# Side-chain changes in a minibinder against an Actinomycetospora anti-sigma factor antagonist

The target was an anti-sigma factor antagonist from Actinomycetospora: MADLTISTEHAGDEVVVAVGGDLDYDSHTRLEAAIDAALHSAVGGSPGGLVLDLAAVTYCDSCGLRVLLGAHRRATEVGATFALRGAHGQPARALRLTGLDQVFG

The starting design was a 92-residue minibinder: SSEKFKEEILEEIKKLDKEDKKDMLLVFNALKFIVEQYDKEAVDEEIDILIDQLKKEGFGDIAEIFKKYAKDMSLEELKERAEEIIEYLENN

The site was mostly helical, with the target's nonpolar Leu65, Leu69, Ala94, Leu97 and Leu100 lying near its positively charged Arg66 and Arg93. The binder met this surface chiefly with its second and third helices. All structures and binding effects described here were computed, not measured.

Each candidate was made from the best design so far, called the parent, and compared with it.

## Asp23→Met and Phe33→Tyr

In the binder's second helix, Asp23 formed a salt bridge with target Arg93 and touched Leu97, while Phe33 lay against target Ser62 and Arg66. Changing both was expected to reduce affinity, so the parent stayed.

Met23 touched the same partners without the charge pairing. Tyr33 shifted to hydrogen-bond with target His72 and the backbone of Leu69 and Arg73. The lost salt bridge may have outweighed these gains.

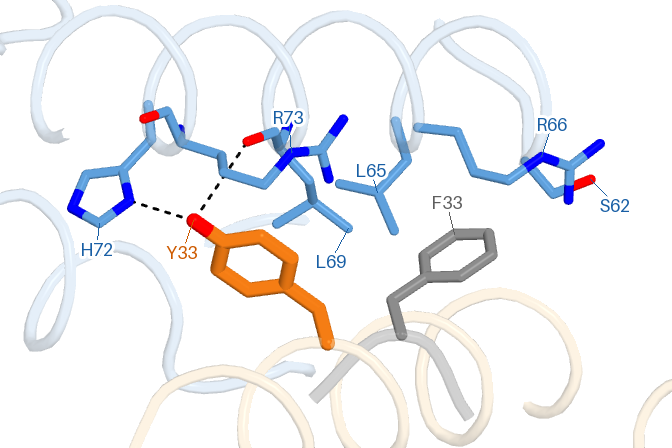
Phe33→Tyr near target Ser62, Arg66 and His72, with the old side chain gray, the new one orange and target residues blue. Here and below, any dashes link polar atoms that lie close in one sampled model; the text goes by what most predictions agree on, which may be fewer bonds.

## Asp23→Leu and Leu26→Ser

Binder Asp23 paired with target Arg93, and Leu26, a helical turn away, rested on target Asp61, Leu65 and Ala94. This candidate was expected to reduce affinity sharply and was dropped.

No reliable bound arrangement emerged. Removing a charge and a nonpolar contact together was a plausible cause.

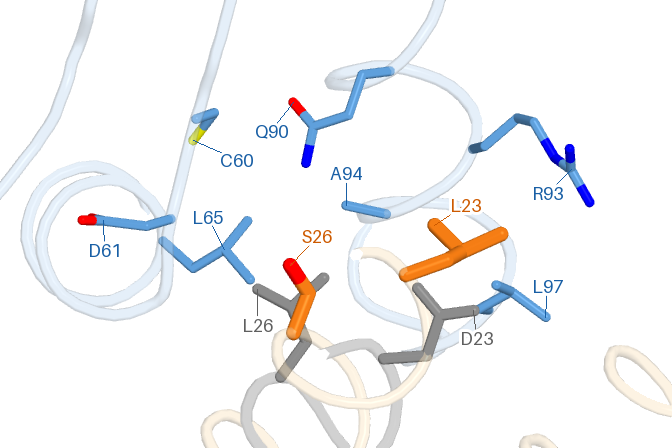
Asp23→Leu and Leu26→Ser beside target Asp61, Leu65, Arg93 and Ala94.

## Leu26→Val and Glu46→Gln

Binder Leu26 reached target Leu65 and Ala94, whereas Glu46, in the third helix, only grazed target Thr98, Gly99 and Val103. Together the changes were expected to reduce affinity greatly, and neither was kept.

The binder could not be placed with confidence. Valine is shorter than leucine and less suited to helices, which may have mattered.

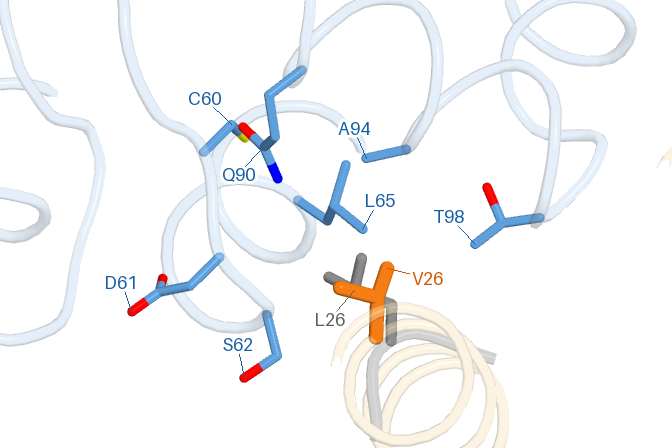
Leu26→Val among target Asp61, Leu65 and Ala94.

## Asp23→Trp

This change alone replaced the binder's acidic partner for target Arg93. It was expected to reduce affinity by a wide margin, and the parent stood.

Trp23 spread over target Gln90, Arg93, Ala94 and Leu97. Broader contact apparently could not substitute for the salt bridge.

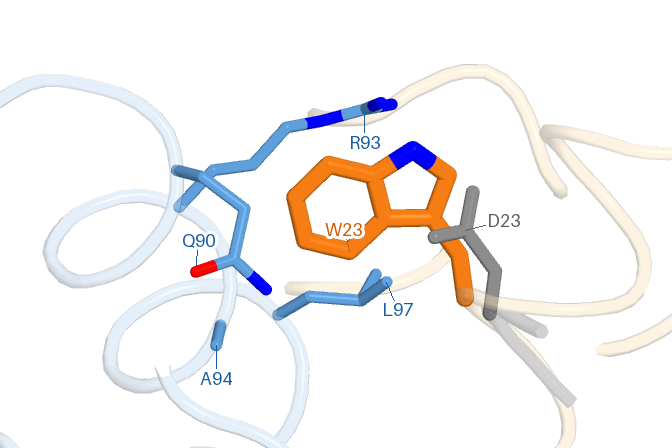
Asp23→Trp with target Gln90, Arg93, Ala94 and Leu97.

## Ile34→Phe and Gln37→Phe

Late in the binder's second helix, Ile34 touched target Leu69 and Leu100, while Gln37 brushed target Leu69 and Arg73. The pair was expected to enhance affinity, and this candidate became the parent.

Phe34 kept the old contacts and added target Val103, and Phe37 settled against target Leu69, Gly70 and Arg73. The rings probably buried more nonpolar surface, though neither was tested alone.

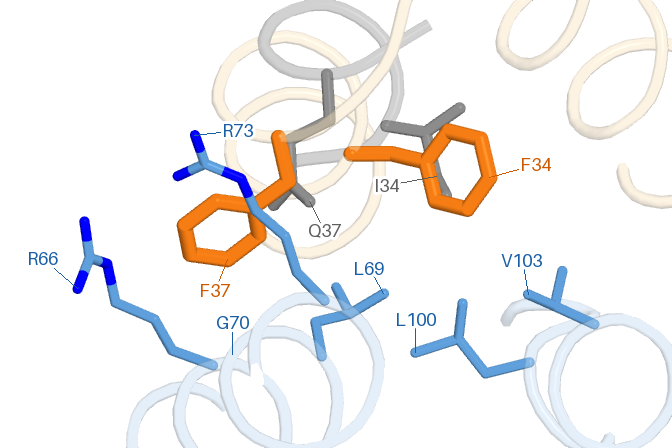
Ile34→Phe and Gln37→Phe near target Leu69, Gly70, Arg73 and Val103.

## Asp23→Tyr and Leu26→Gln

In the new parent, Asp23 still paired with target Arg93, and Leu26 touched target Asp61 and Ala94. Replacing them was expected to reduce affinity severely, so both stayed.

The model gave no dependable complex. Once again, the likely costs were a lost charge and a polar group in leucine's place.

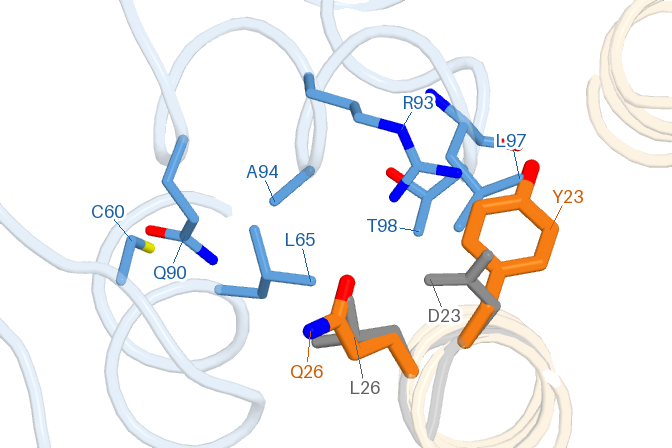
Asp23→Tyr and Leu26→Gln, laid onto the earlier design's pose, near target Leu65, Arg93 and Ala94.

## Tyr38→Phe and Phe59→Leu

Both positions lay in binder loops. Tyr38 touched target Leu69 and hydrogen-bonded to His72, while Phe59 leaned on target Leu97. The candidate was expected to reduce affinity and was set aside.

Phe38 touched target His72 and Arg73 but lacked the hydroxyl for hydrogen bonding, and Leu59 made no lasting contact. Either loss could have been responsible.

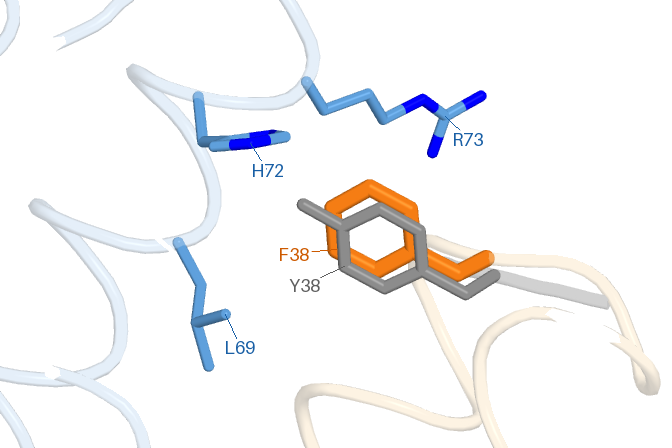
Tyr38→Phe beside target Leu69, His72 and Arg73.

## Phe33→Asp

The ring of binder Phe33 lay against target Ser62 and Arg66. Aspartate here was expected to enhance affinity, and it was carried forward.

Asp33 formed a salt bridge with target Arg66, suggesting that this arginine preferred an opposite charge to a ring. Binder Gln53 also gained a hydrogen bond to target Gln102. On the other hand, binder Phe34 left target Leu100, and binder Lys32 sat near the like-charged Arg66.

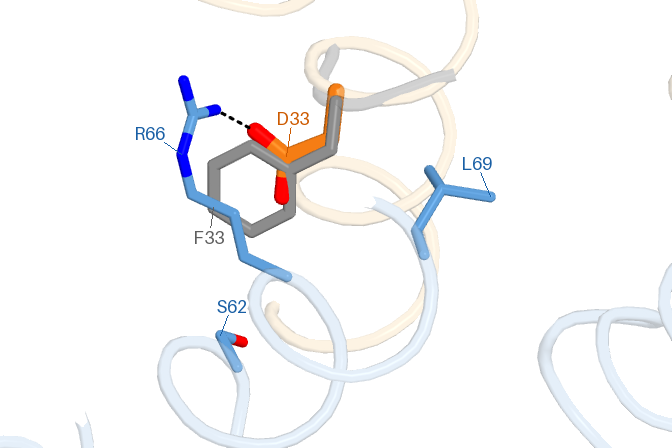
Phe33→Asp with target Ser62, Arg66 and Leu69.

## Asp23→Ile and Gln53→Glu

Binder Asp23 paired with target Arg93. In the third helix, Gln53 hydrogen-bonded to target Gln102 and the backbone of Arg96. These changes were expected to reduce affinity steeply and were discarded.

Ile23 retained only target Leu97, and Glu53 only Gln102. Binder Glu57 also lost its bridge to Arg93, so leaving that arginine unpaired was a likely cost.

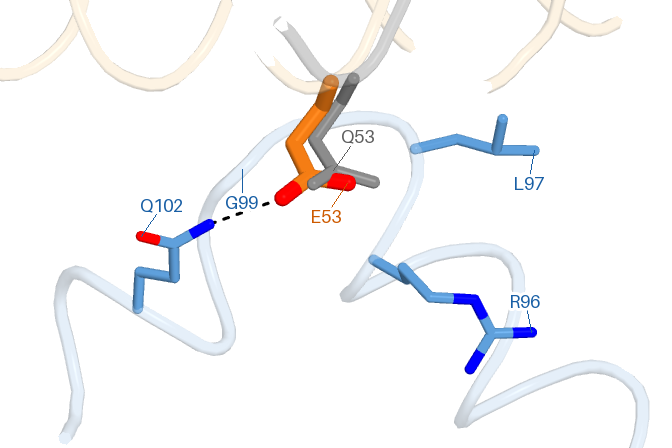
Gln53→Glu near target Arg96, Leu97 and Gln102.

## Gln53→Asn

This change shortened the binder amide that spanned target Arg96 and Gln102. It was expected to reduce affinity, and glutamine remained.

Asn53 held the backbone hydrogen bond but no longer rested against Arg96 or bonded to Gln102, probably for lack of reach.

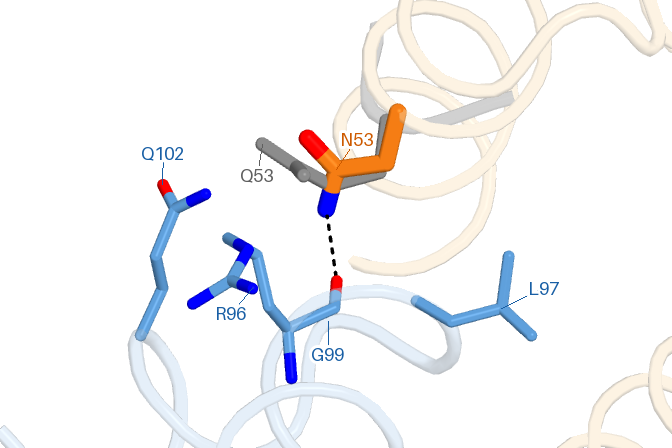
Gln53→Asn near target Arg96 and Gln102.

## Gln53→Glu

Here the same binder glutamine, between target Arg96 and Gln102, became an acid of equal length. Affinity was expected to stay about the same, and the parent was retained.

Glu53 lost the backbone bond but still lay against Arg96 and bonded to Gln102, so length seemed more important than charge. This also pointed to Asp23→Ile as the main liability in the earlier pair.

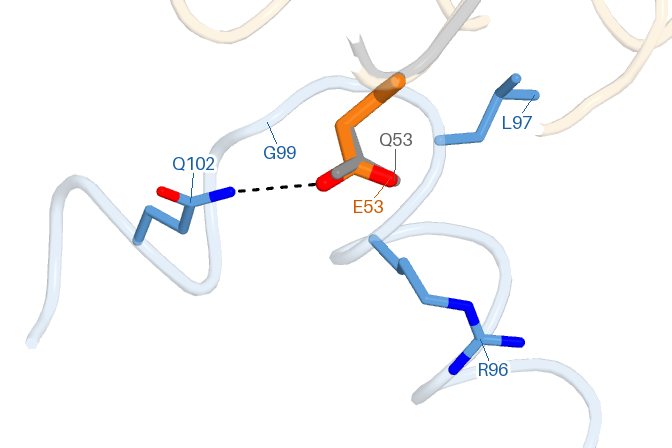
Gln53→Glu with target Arg96, Gly99 and Gln102.

## Glu36→Gln and Glu46→Asp

Glu36, in the binder's second helix, formed a salt bridge with target Arg66, while Glu46 skimmed target Thr98, Gly99, Leu100 and Val103. The combination was expected to reduce affinity and was not adopted.

Gln36 made no stable contact, Asp46 touched target Val103, and binder Gln53 lost its hydrogen bonds. Neutralizing a partner of Arg66 may have contributed.

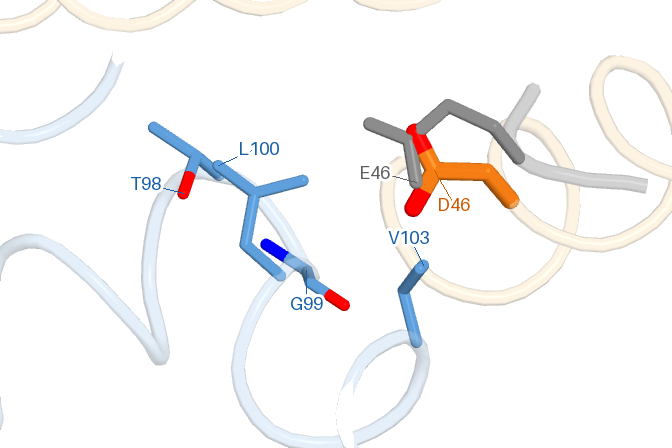
Glu46→Asp beside target Thr98, Leu100 and Val103.

## Val27→Glu

Val27, in the binder's second helix, sat against target Leu97. Glutamate there was expected to reduce affinity drastically, so valine stayed.

No trustworthy placement was found. Burying a charge against leucine would be costly, which offered a possible explanation.

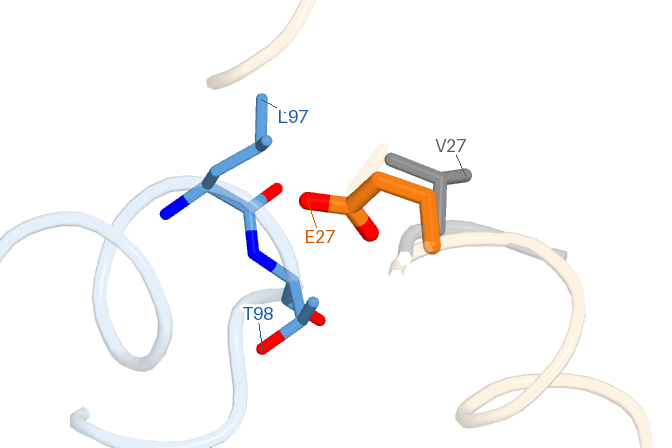
Val27→Glu, laid onto the earlier design's pose, near target Leu97 and Thr98.

## Ala30→Leu and Ile49→Ser

Ala30, in the binder's second helix, touched target Thr98, and Ile49, in the third, covered target Gly99 and Gln102. This candidate was expected to reduce affinity greatly and went no further.

Leu30 additionally reached target Leu100, and Ser49 bonded to the Gly99 backbone, but binder Gln53 lost its hydrogen bonds. Crowding at position 30 or poorer packing at 49 could have been the cause.

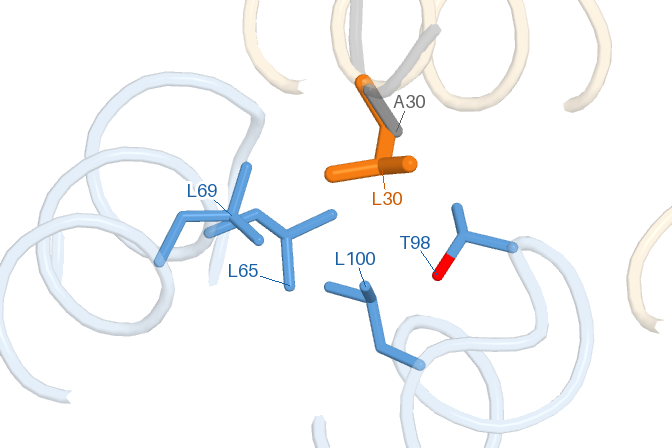
Ala30→Leu among target Leu65, Leu69, Thr98 and Leu100.

## Val27→Trp and Gln53→Tyr

Binder Val27 touched target Leu97, and Gln53 linked target Arg96 and Gln102. Aromatic rings at both positions were expected to reduce affinity sharply, leaving the parent in place.

The complex was too uncertain to yield contacts, though excess bulk was a plausible problem.

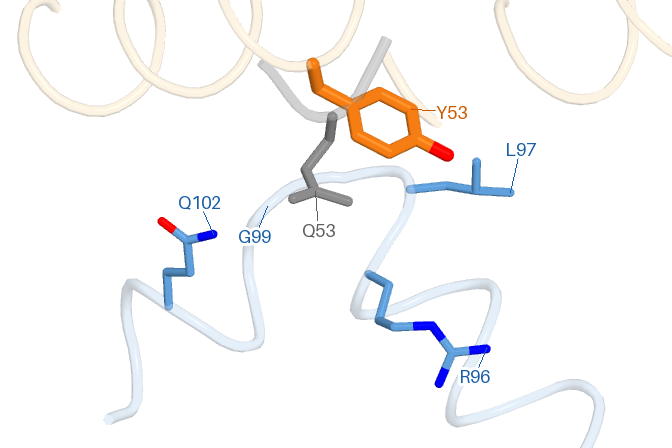
Gln53→Tyr with target Arg96, Leu97 and Gln102.

## Glu46→Tyr and Glu57→Asp

In the binder's third helix, Glu46 made only glancing contact around target Thr98 and Leu100. Glu57 paired with target Arg93 and Arg96 and touched Leu97. The changes were expected to enhance affinity, and both entered the parent.

Tyr46 hydrogen-bonded to the target's Thr98 backbone and lay against Leu100 and Val103. Asp57 kept Arg96 and Leu97 but released Arg93, while binder Val27 and Phe59 drew away from Leu97. Tyrosine may have filled underused space, but its contribution was not isolated.

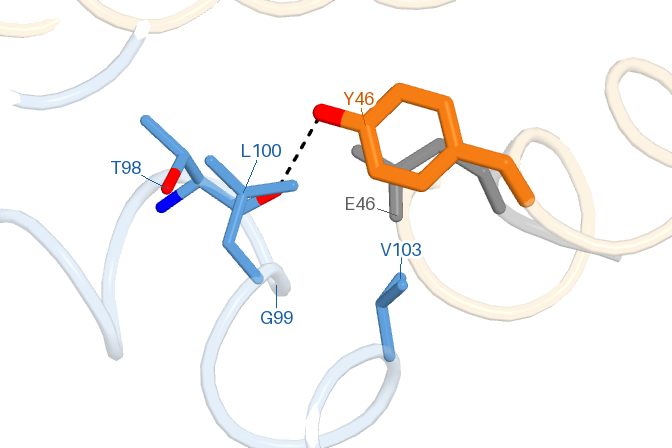
Glu46→Tyr beside target Thr98, Leu100 and Val103.

## Val27→Gln and Tyr38→Leu

Binder Val27 now only grazed target Leu97 and Thr98. Tyr38 touched target Leu69 and Arg73 and hydrogen-bonded to His72 and the Arg73 backbone. Replacing both was expected to reduce affinity strongly, and the parent stood.

Gln27 bonded to the Leu97 backbone, while Leu38 kept tyrosine's packing without its hydrogen bonds. Binder Asn29 and Ala30 also lost contacts, suggesting a wider disturbance of the fit.

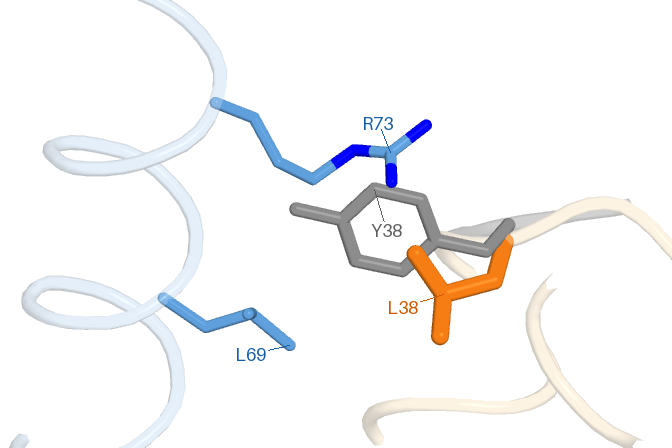
Tyr38→Leu near target Leu69 and Arg73, with the old binder laid onto the new pose.

## The final design

The best design carried Phe33→Asp, Ile34→Phe, Gln37→Phe, Glu46→Tyr and Glu57→Asp. Together these were expected to enhance affinity greatly over the start, and the interface was predicted with confidence.

Its sequence was: SSEKFKEEILEEIKKLDKEDKKDMLLVFNALKDFVEFYDKEAVDEYIDILIDQLKKDGFGDIAEIFKKYAKDMSLEELKERAEEIIEYLENN

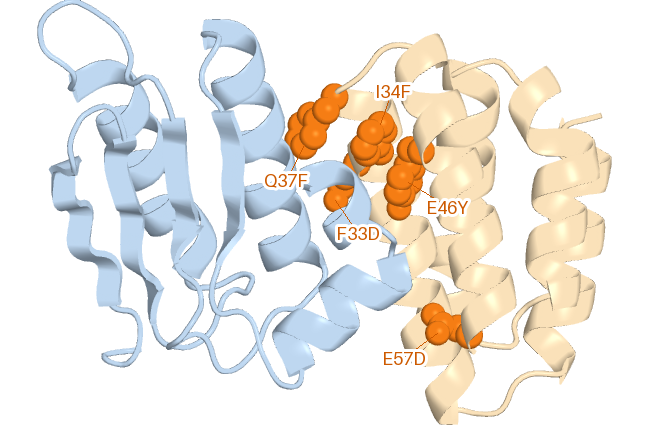
The final complex, with the target pale blue, the binder pale orange and side chains that differ from the start as orange spheres.

## What this target wants from a binder

The predictions favored acids facing the target's arginines: binder Asp23 at Arg93, Asp33 and Glu36 at Arg66, and Asp57 at Arg96. They also favored aromatic rings at binder positions 34, 37 and 46, over target Leu69, Leu100 and Val103, although these arrived in paired changes. Tyrosine at 38 and 46 combined packing with hydrogen bonding.

Elsewhere, the favored binders kept nonpolar Leu26, Val27 and Ile49, a small Ala30, and a side chain of glutamine's length at 53. The clearest things to avoid, each shown by a single change, were trading Asp23 for a bulky neutral residue, putting an acid at 27 and shortening 53. Added contacts did not reliably raise predicted affinity, especially when they came at the cost of the Asp23 salt bridge.